# Side-chain replacements in a nanobody modelled against an ABM domain protein

A helical tyrosine, met by a proline and a phenylalanine from the nanobody, was the most distinctive residue of the site. The target was an ABM domain-containing protein from Pseudomonadota, possibly a single domain of it. Every structure and binding outcome here came from prediction, and none from measurement.

Target sequence: MPGKPERRAELESKLLYILDQMSKEPDFINTYLHRSLEDPDTLVLYENWACSEQHFKDHHLKASYRREYEAVLADLLKAPRTLEFLTPVRDYQKAGN

Starting nanobody: QVQLVESGGGLVQAGGSLKVSCAASGRTIRTKIMAWFRQAPGKEREFVSGIYLLGDAYYADSVKGRFTISRDNTKNTVSLQMDSLKPEDTAVYYCAAANPFLNSIRDPEEYEYWGQGTQVTVSS

Backbone model:
């Protein structure tokens, strides 16, 4: 999500509210939120959900708590956000801790 | 839903320092924009400082460089460190909270939750 520099605090705060609401959904697993080091106004989310792509599009993308966010999101971005659905291949975790 | 209680007000000499704090209960402030407003007798409530969820802070021109807002989501508190105090800083200081969908961080009408206030008096 490539944010406008002058709207960074607003974008981040609105997104954190949405992520908090998402984290209460039964099929939410986790999300990792990052700033791009190359462009610190670009936010990158890696989301994990226990649902199909179709269920996510039909339910979670249309959730009522997103309405205000979606209404203003384009004004906060310098370019359109990208959304890509991924299938897991393999994950590696450091053993022990 | 959120209860806000200010503390730390008092009497201080001009040029002195004071820290006011706001303790939140009921729910976490992690998802709230937090702000300080103040009201002197016979005047309208005015914006002092506000802080976004990740710590970006904004100040009224009259307090820039003298006041510092901070938040501690772990302690569920927001604080205002006030340095180089002037008699015109005398007011009741109010803590306020809002969801991050407000149009202006400076507009008191956009804040949903308010504390009861703490008196700050700066003597000359």
């Amino acid at each position: 999500m490539p944010g406008k520099p002058e709207r960074r605090a607003e974008l981040e705060s609105k997104l954190l509210y949405i992520l908090d609401q998402m984290s209460k959904e039964p099929d939410f697993i986790n999300t990792y939120l990052h700033r791009s080091l190359e462009d610190p106004d670009t936010l990158v989310l890696y989301e994990n959900w226990a649902c199909s792509e179709q269920h996510f599009k039909d339910h979670h993308l249309k959730a009522s708590y997103r309405r205000e966010y979606e209404a203003v999101l384009a004004d906060l971005l310098k370019a359109p956000r990208t959304l890509e659905f991924l299938t897991p291949v393999r994950d590696y975790q450091k053993a022990g801790n | 839903q959120v209860q806000l209680v200010e503390s730390g007000g008092g009497l201080v000499q001009a040029g002195g320092s004071l820290k006011v704090s706001c303790a939140a209960s009921g729910r976490t402030i992690r998802t709230k924009i937090m702000a300080w407003f103040r009201q002197a007798p016979g005047k309208e409530r005015e914006f002092v400082s506000g802080i976004y969820l990740l710590g970006d802070a904004y100040y009224a021109d009259s307090v820039k460089g003298r006041f510092t807002i901070s938040r501690d989501n772990t302690k569920n508190t927001v604080s205002l460190q006030m340095d180089s105090l002037k008699p015109e800083d005398t007011a009741v200081y109010y803590c306020a909270a809002a969801n991050p969908f407000l149009n202006s961080i400076r507009d008191p009408e956009e804040y949903e939750y308010w504390g009861q206030g703490t008196q700050v008096t700066v003597s000359s």

Residues were numbered sequentially along each chain, without an antibody numbering scheme. The nanobody's three binding loops, CDR1, CDR2 and CDR3, lay mainly along the target helix that includes Ala9 through Asp20. A script chose the replacements, and each variant was built on and compared with the incumbent, the best design up to that point.

## The loops along the helix

The first variant had leucine in place of Thr31, a CDR1 residue that rested against the target's Asp20. It was expected to be a far weaker binder, and the starting design stayed. No reliable complex emerged. Losing a hydroxyl beside an acidic group may have mattered, but so may the fit of leucine among its neighbours in the loop.

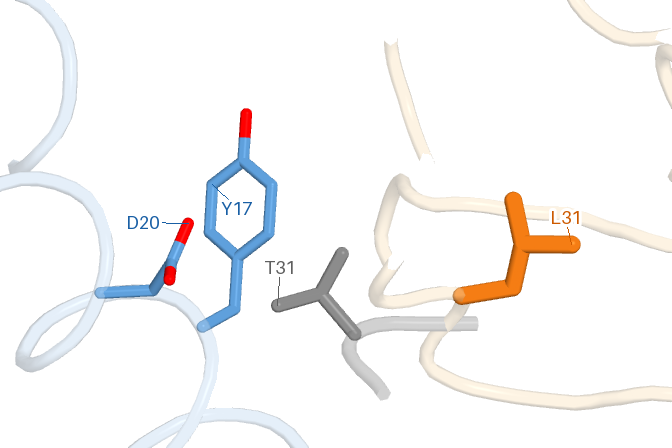
Leucine in place of Thr31, laid onto the incumbent's pose near target Tyr17 and Asp20, with the old side chain gray, the new one orange and target residues blue. Throughout, dashed lines are the polar contacts of just the one model drawn; only those that persist from model to model count as bonds in the text.

The next combined leucine in place of Asp56 with glutamate in place of Pro100. In CDR2, Asp56 had touched the target's Ala9 and sat near the like-charged Glu12. In CDR3, Pro100 had lain against target Ser13, Lys14 and Tyr17, with a backbone hydrogen bond to Lys14. The pair was predicted to be very harmful, leaving the binding geometry uncertain. Glutamate may have been a poor substitute for a compact, nonpolar ring, although either replacement could have been responsible.

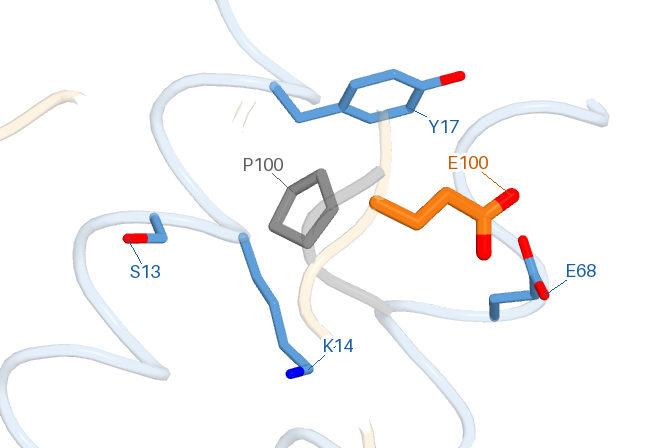
Glutamate in place of Pro100, overlaid near target Ser13, Lys14, Tyr17 and Glu68.

Tryptophan in place of Pro100 was then paired with arginine in place of Phe101. Beside the proline's site on the helix, Phe101 had contacted target Lys14, Tyr17, Glu68 and Tyr69. This variant was greatly inferior by the score and had no dependable docked structure. Tryptophan may have been too bulky, or arginine may have been repelled by Lys14 despite the nearby Glu68.

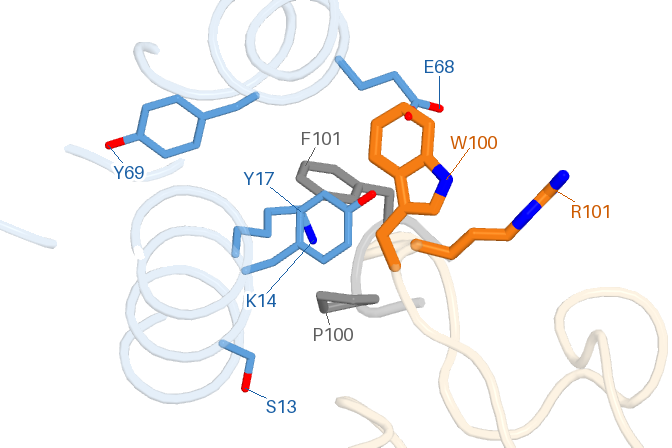
Tryptophan in place of Pro100 and arginine in place of Phe101, overlaid near target Lys14, Tyr17, Glu68 and Tyr69.

Glutamine in place of Arg27 came with threonine in place of Pro100. Arg27, in CDR1, had been close to another positive charge, the target's Lys24, while Pro100 met the middle of the helix. A much weaker binder was expected, and its placement was unresolved. Any relief of repulsion was evidently insufficient. The loss of proline, which restricts the backbone, was a suspect shared with the previous two variants.

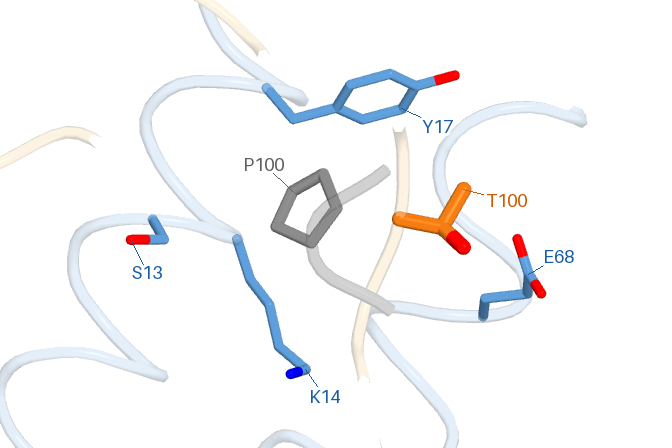
Threonine in place of Pro100, overlaid near target Ser13, Lys14 and Tyr17.

Serine in place of Asp56 removed the acid that had touched target Ala9 and approached Glu12. The replacement was predicted to be harmless, with no real gain, and was not kept. Ser56 only grazed Ala9, so reduced repulsion may have been offset by reduced contact.

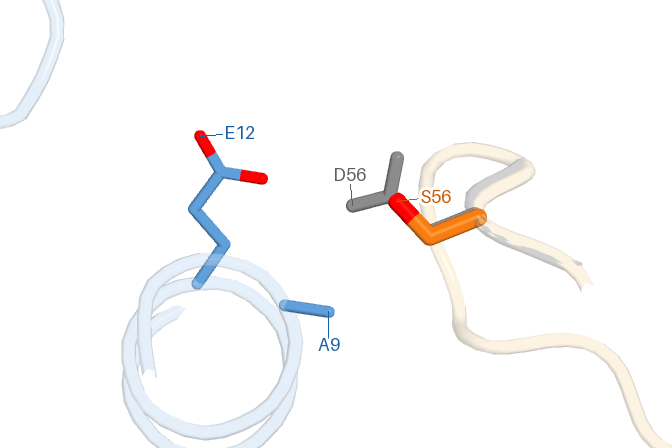
Serine in place of Asp56, with target Ala9 and Glu12.

## CDR3 and CDR2 from Tyr17 to Ala9

Leucine was put in place of Asn99, a CDR3 residue that only brushed the target's Tyr17. By the score, the result was far inferior. The nanobody could not be positioned with confidence. So slight an original contact did not explain the loss, but the asparagine's polar amide may have helped to shape the loop.

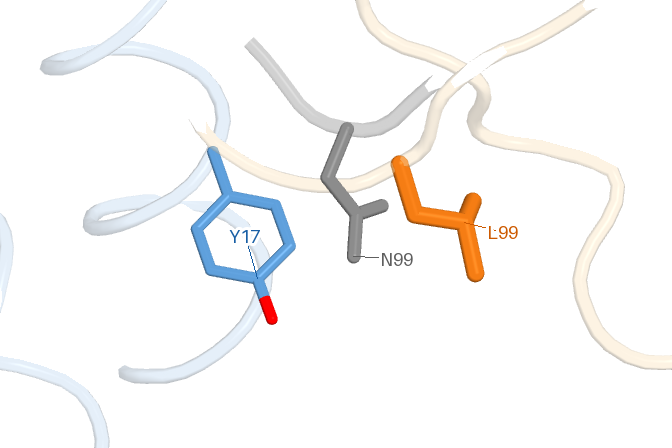
Leucine in place of Asn99, overlaid near target Tyr17.

Isoleucine in place of Leu53 accompanied valine in place of Asn99, the residue at the edge of Tyr17. Leu53, in CDR2, had pressed against target Ser13 and Leu16 and formed a backbone hydrogen bond to Ser13. The combination was predicted to be highly harmful and gave no trustworthy complex. Both new side chains branch next to the backbone, which might have distorted either loop.

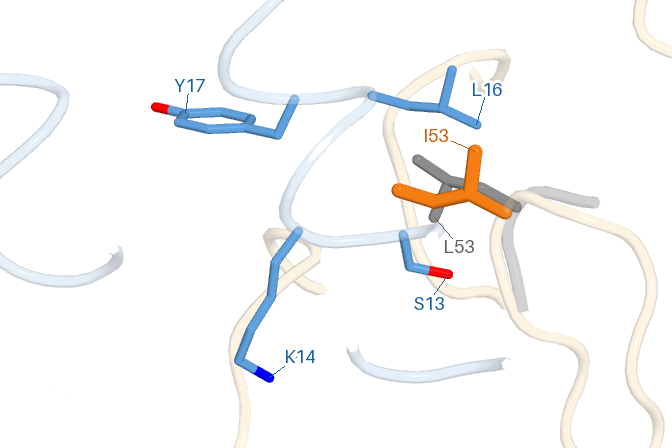
Isoleucine in place of Leu53, overlaid near target Ser13, Leu16 and Tyr17.

Another variant carried asparagine in place of Leu54, which had covered target Glu12 and Leu16, and isoleucine in place of Asn99, beside Tyr17. It was expected to be a much weaker binder, with no settled binding mode. A polar amide probably suited Leu16 poorly, but this was also the third unsuccessful variant with an aliphatic residue at position 99.

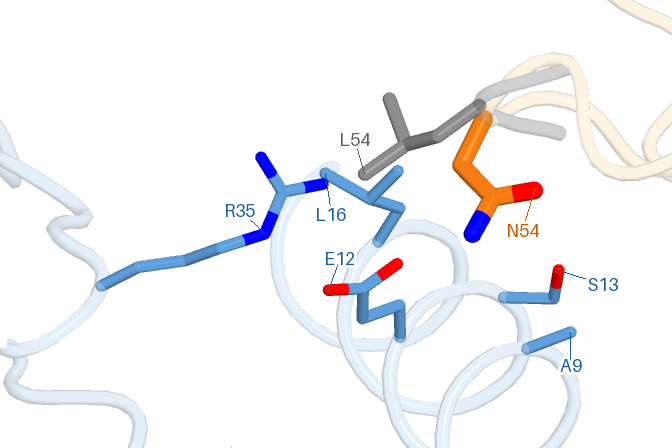
Asparagine in place of Leu54, overlaid near target Glu12, Leu16 and Arg35.

Serine in place of Asp56, next to target Ala9 and Glu12, returned together with methionine in place of Phe101, whose ring had met Lys14, Tyr17, Glu68 and Tyr69. The variant was superior by the score and became the incumbent. Met101 kept all four partners, and Ser56 again skimmed Ala9. The nanobody's Leu102 gained a backbone hydrogen bond to Lys14, while Pro100 stopped packing against that lysine but kept its hydrogen bond. Flexible methionine may have let CDR3 settle differently. Since serine alone had made no difference, the gain probably came from methionine or from the pairing.

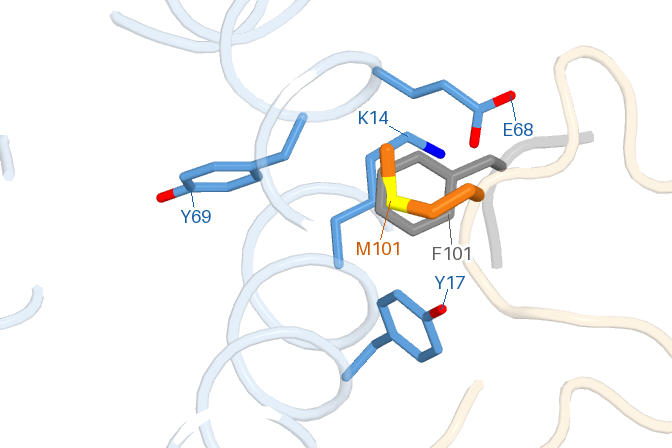
Methionine in place of Phe101, with target Lys14, Tyr17, Glu68 and Tyr69.

## Contacts at the ends and middle of the helix

Asparagine in place of Thr31, which faced target Asp20, was combined with histidine in place of Tyr52, a CDR2 residue lying over target Ala9 and Glu10. Together they were predicted to be very harmful, and the model of the complex was unreliable. The smaller, more polar ring may have covered the helix less well, though an effect in CDR1 could not be excluded.

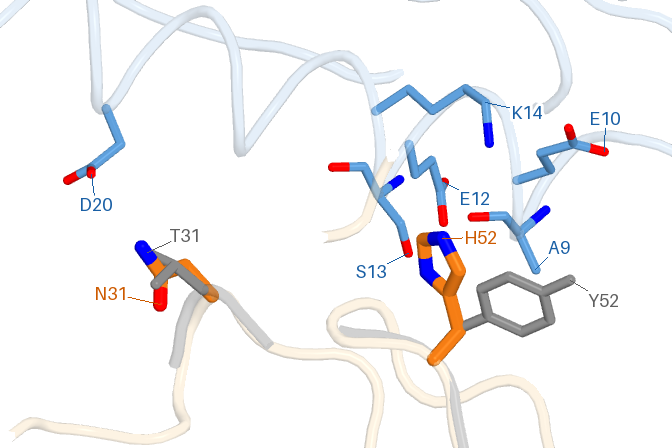
Histidine in place of Tyr52 and asparagine in place of Thr31, overlaid near target Ala9, Glu10 and Asp20.

Isoleucine in place of Pro100 altered the residue that touched target Ser13 and Tyr17 and hydrogen-bonded to Lys14. The variant was far inferior by the score, with no credible docking. This replacement stood alone and showed that nonpolar character was not enough. Proline's compact shape and backbone constraint probably mattered, in keeping with the glutamate, tryptophan and threonine variants.

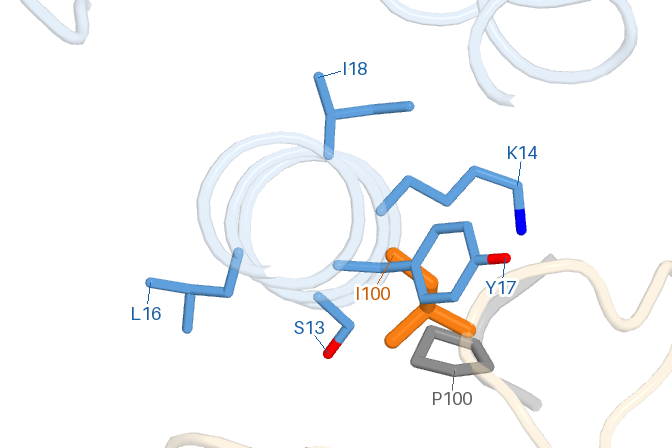
Isoleucine in place of Pro100, overlaid near target Ser13, Lys14 and Tyr17.

Glycine in place of Tyr52 took away the side chain that had covered target Ala9 and Glu10. A far weaker binder was expected, and no firm orientation was found. The likely costs were the missing aromatic surface and a looser CDR2 backbone.

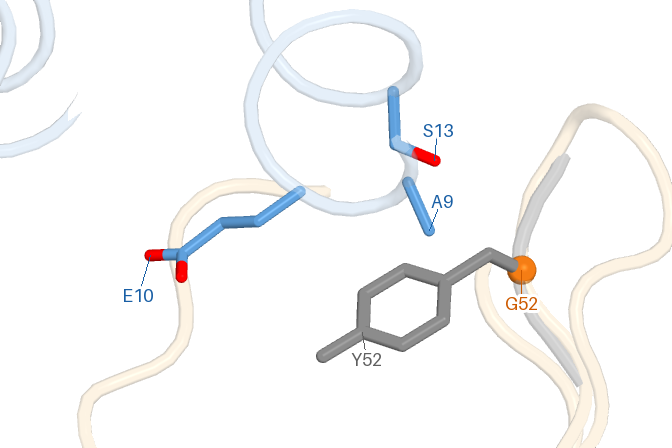
Glycine in place of Tyr52, overlaid near target Ala9, Glu10 and Ser13.

Phenylalanine in place of Leu53 was tested with asparagine in place of Leu54. Both leucines had contacted the target's Leu16, the first also meeting Ser13 and the second Glu12. The change was predicted to be severely harmful and left the interface undefined. Crowding at position 53, polarity at position 54, or both may have spoiled this small hydrophobic cluster.

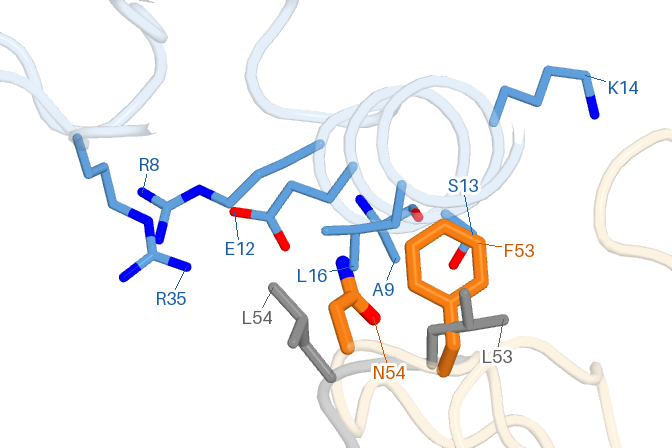
Phenylalanine in place of Leu53 and asparagine in place of Leu54, overlaid near target Glu12, Ser13 and Leu16.

## The CDR2 and CDR1 flanks

Aspartate was placed at the rim of CDR2 in place of Tyr58, which had made only marginal contact with the target's Glu6. The replacement was predicted to be helpful and was carried forward. Asp58 had no consistent partner on the target, so the contacts did not account for the gain.

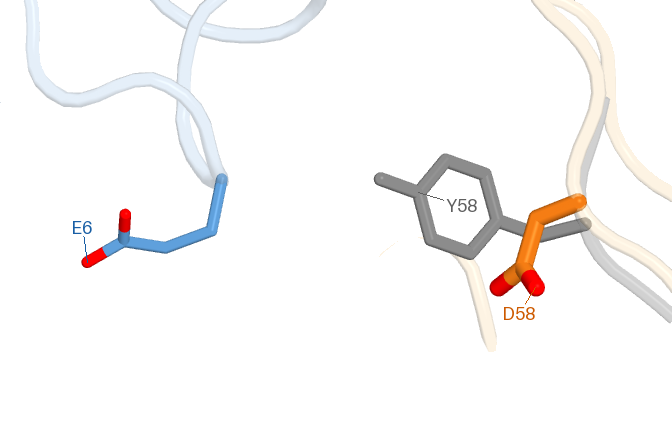
Aspartate in place of Tyr58, with target Glu6.

Tryptophan in place of Tyr52 enlarged the ring over target Ala9 and Glu10. This variant was expected to be a stronger binder and took over as the incumbent. Trp52 retained both contacts and reached Ser13, while Arg30 in CDR1 gained a salt bridge to the target's Asp20. The broader ring probably covered more of the helix, a reading consistent with the histidine and glycine results.

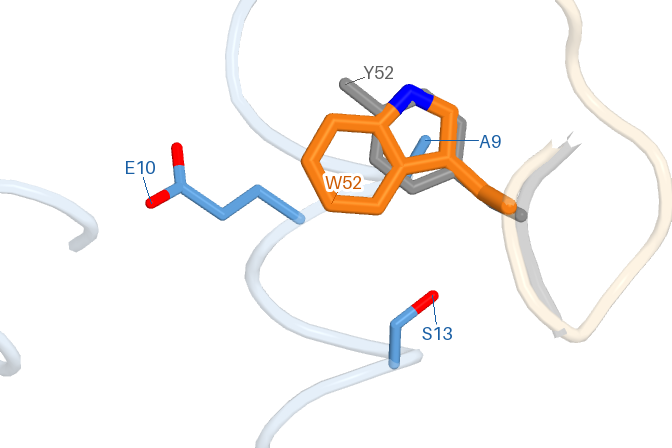
Tryptophan in place of Tyr52, with target Ala9, Glu10 and Ser13.

Leucine in place of Thr31, still adjacent to target Asp20, was tried on this updated background. It was greatly inferior by the score and was discarded. Again no convincing complex formed, so the changes accumulated in CDR2 and CDR3 had not made this replacement tolerable.

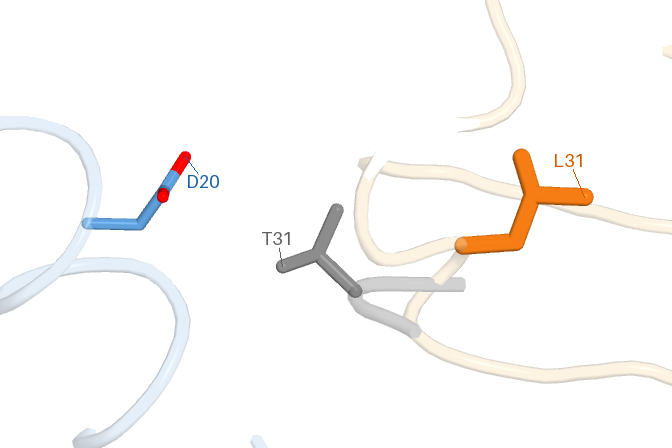
Leucine in place of Thr31, overlaid near target Asp20.

Leucine in place of Thr31, at the Asp20 contact, was then joined by leucine in place of Lys32, a neighbour that had no stable contact with the target. The pair was predicted to be helpful, and both replacements were kept. Leu31 touched target Leu16 as well as Asp20, whereas Leu32 made no lasting contact. Only position 32 distinguished this variant from the previous one, so it presumably acted indirectly, perhaps by shaping CDR1 so that Leu31 could reach Leu16. Leu32 was not tested alone.

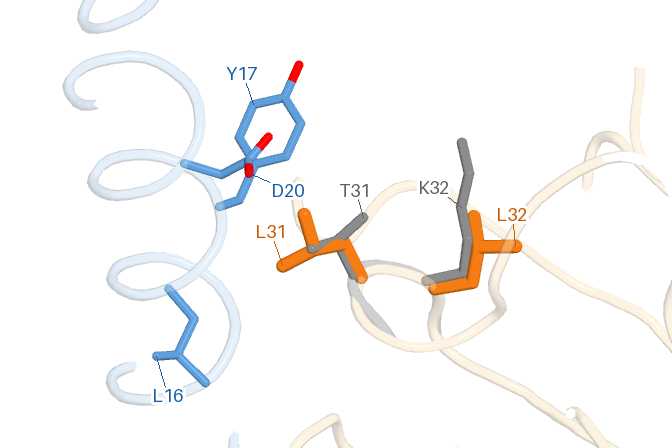
Leucines in place of Thr31 and Lys32, with target Leu16, Tyr17 and Asp20.

## The interface as a whole

That last variant was the best overall. It was expected to be a far stronger binder than the starting nanobody, and its interface was modelled with confidence. It carried Leu31, Leu32, Trp52, Ser56, Asp58 and Met101.

Final nanobody: QVQLVESGGGLVQAGGSLKVSCAASGRTIRLLIMAWFRQAPGKEREFVSGIWLLGSADYADSVKGRFTISRDNTKNTVSLQMDSLKPEDTAVYYCAAANPMLNSIRDPEEYEYWGQGTQVTVSS

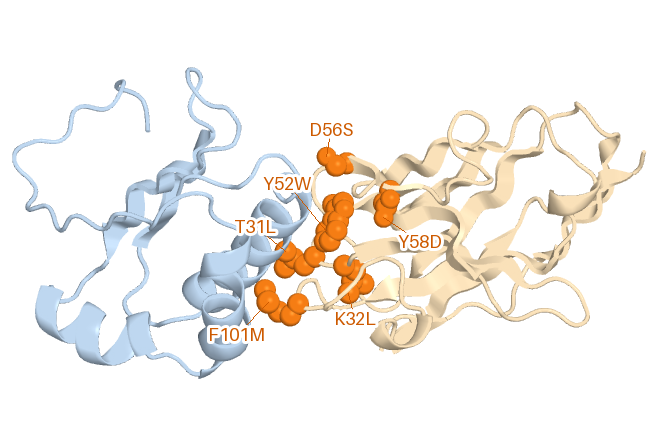
The final complex, with the target pale blue, the nanobody pale orange and side chains that differ from the start as orange spheres.

The predictions favored shaped, largely nonpolar cover along the helix, supported by a few polar bonds. In CDR2, this meant a large aromatic at position 52 over target Ala9, Glu10 and Ser13, and leucines at 53 and 54 against Leu16. In CDR3, they favored Asn99, which finally hydrogen-bonded to target Tyr17, and Pro100 against Ser13 and Tyr17. Flexible, nonpolar Met101, introduced alongside Ser56, lay among target Lys14, Tyr17, Ile18, Glu68 and Tyr69. Backbone hydrogen bonds ran from nanobody position 53 to Ser13 and from positions 100 and 102 to Lys14. In CDR1, positively charged Arg30 paired with target Asp20, and Leu31 was favored only alongside Leu32. Aspartate was preferred to tyrosine at 58 for no evident reason.

The predictions argued against replacing Pro100, putting aliphatic residues at 99, shrinking the side chain at 52, or introducing Leu31 while Lys32 remained. They also discouraged disturbing Leu53 and Leu54, although that evidence came only from double replacements.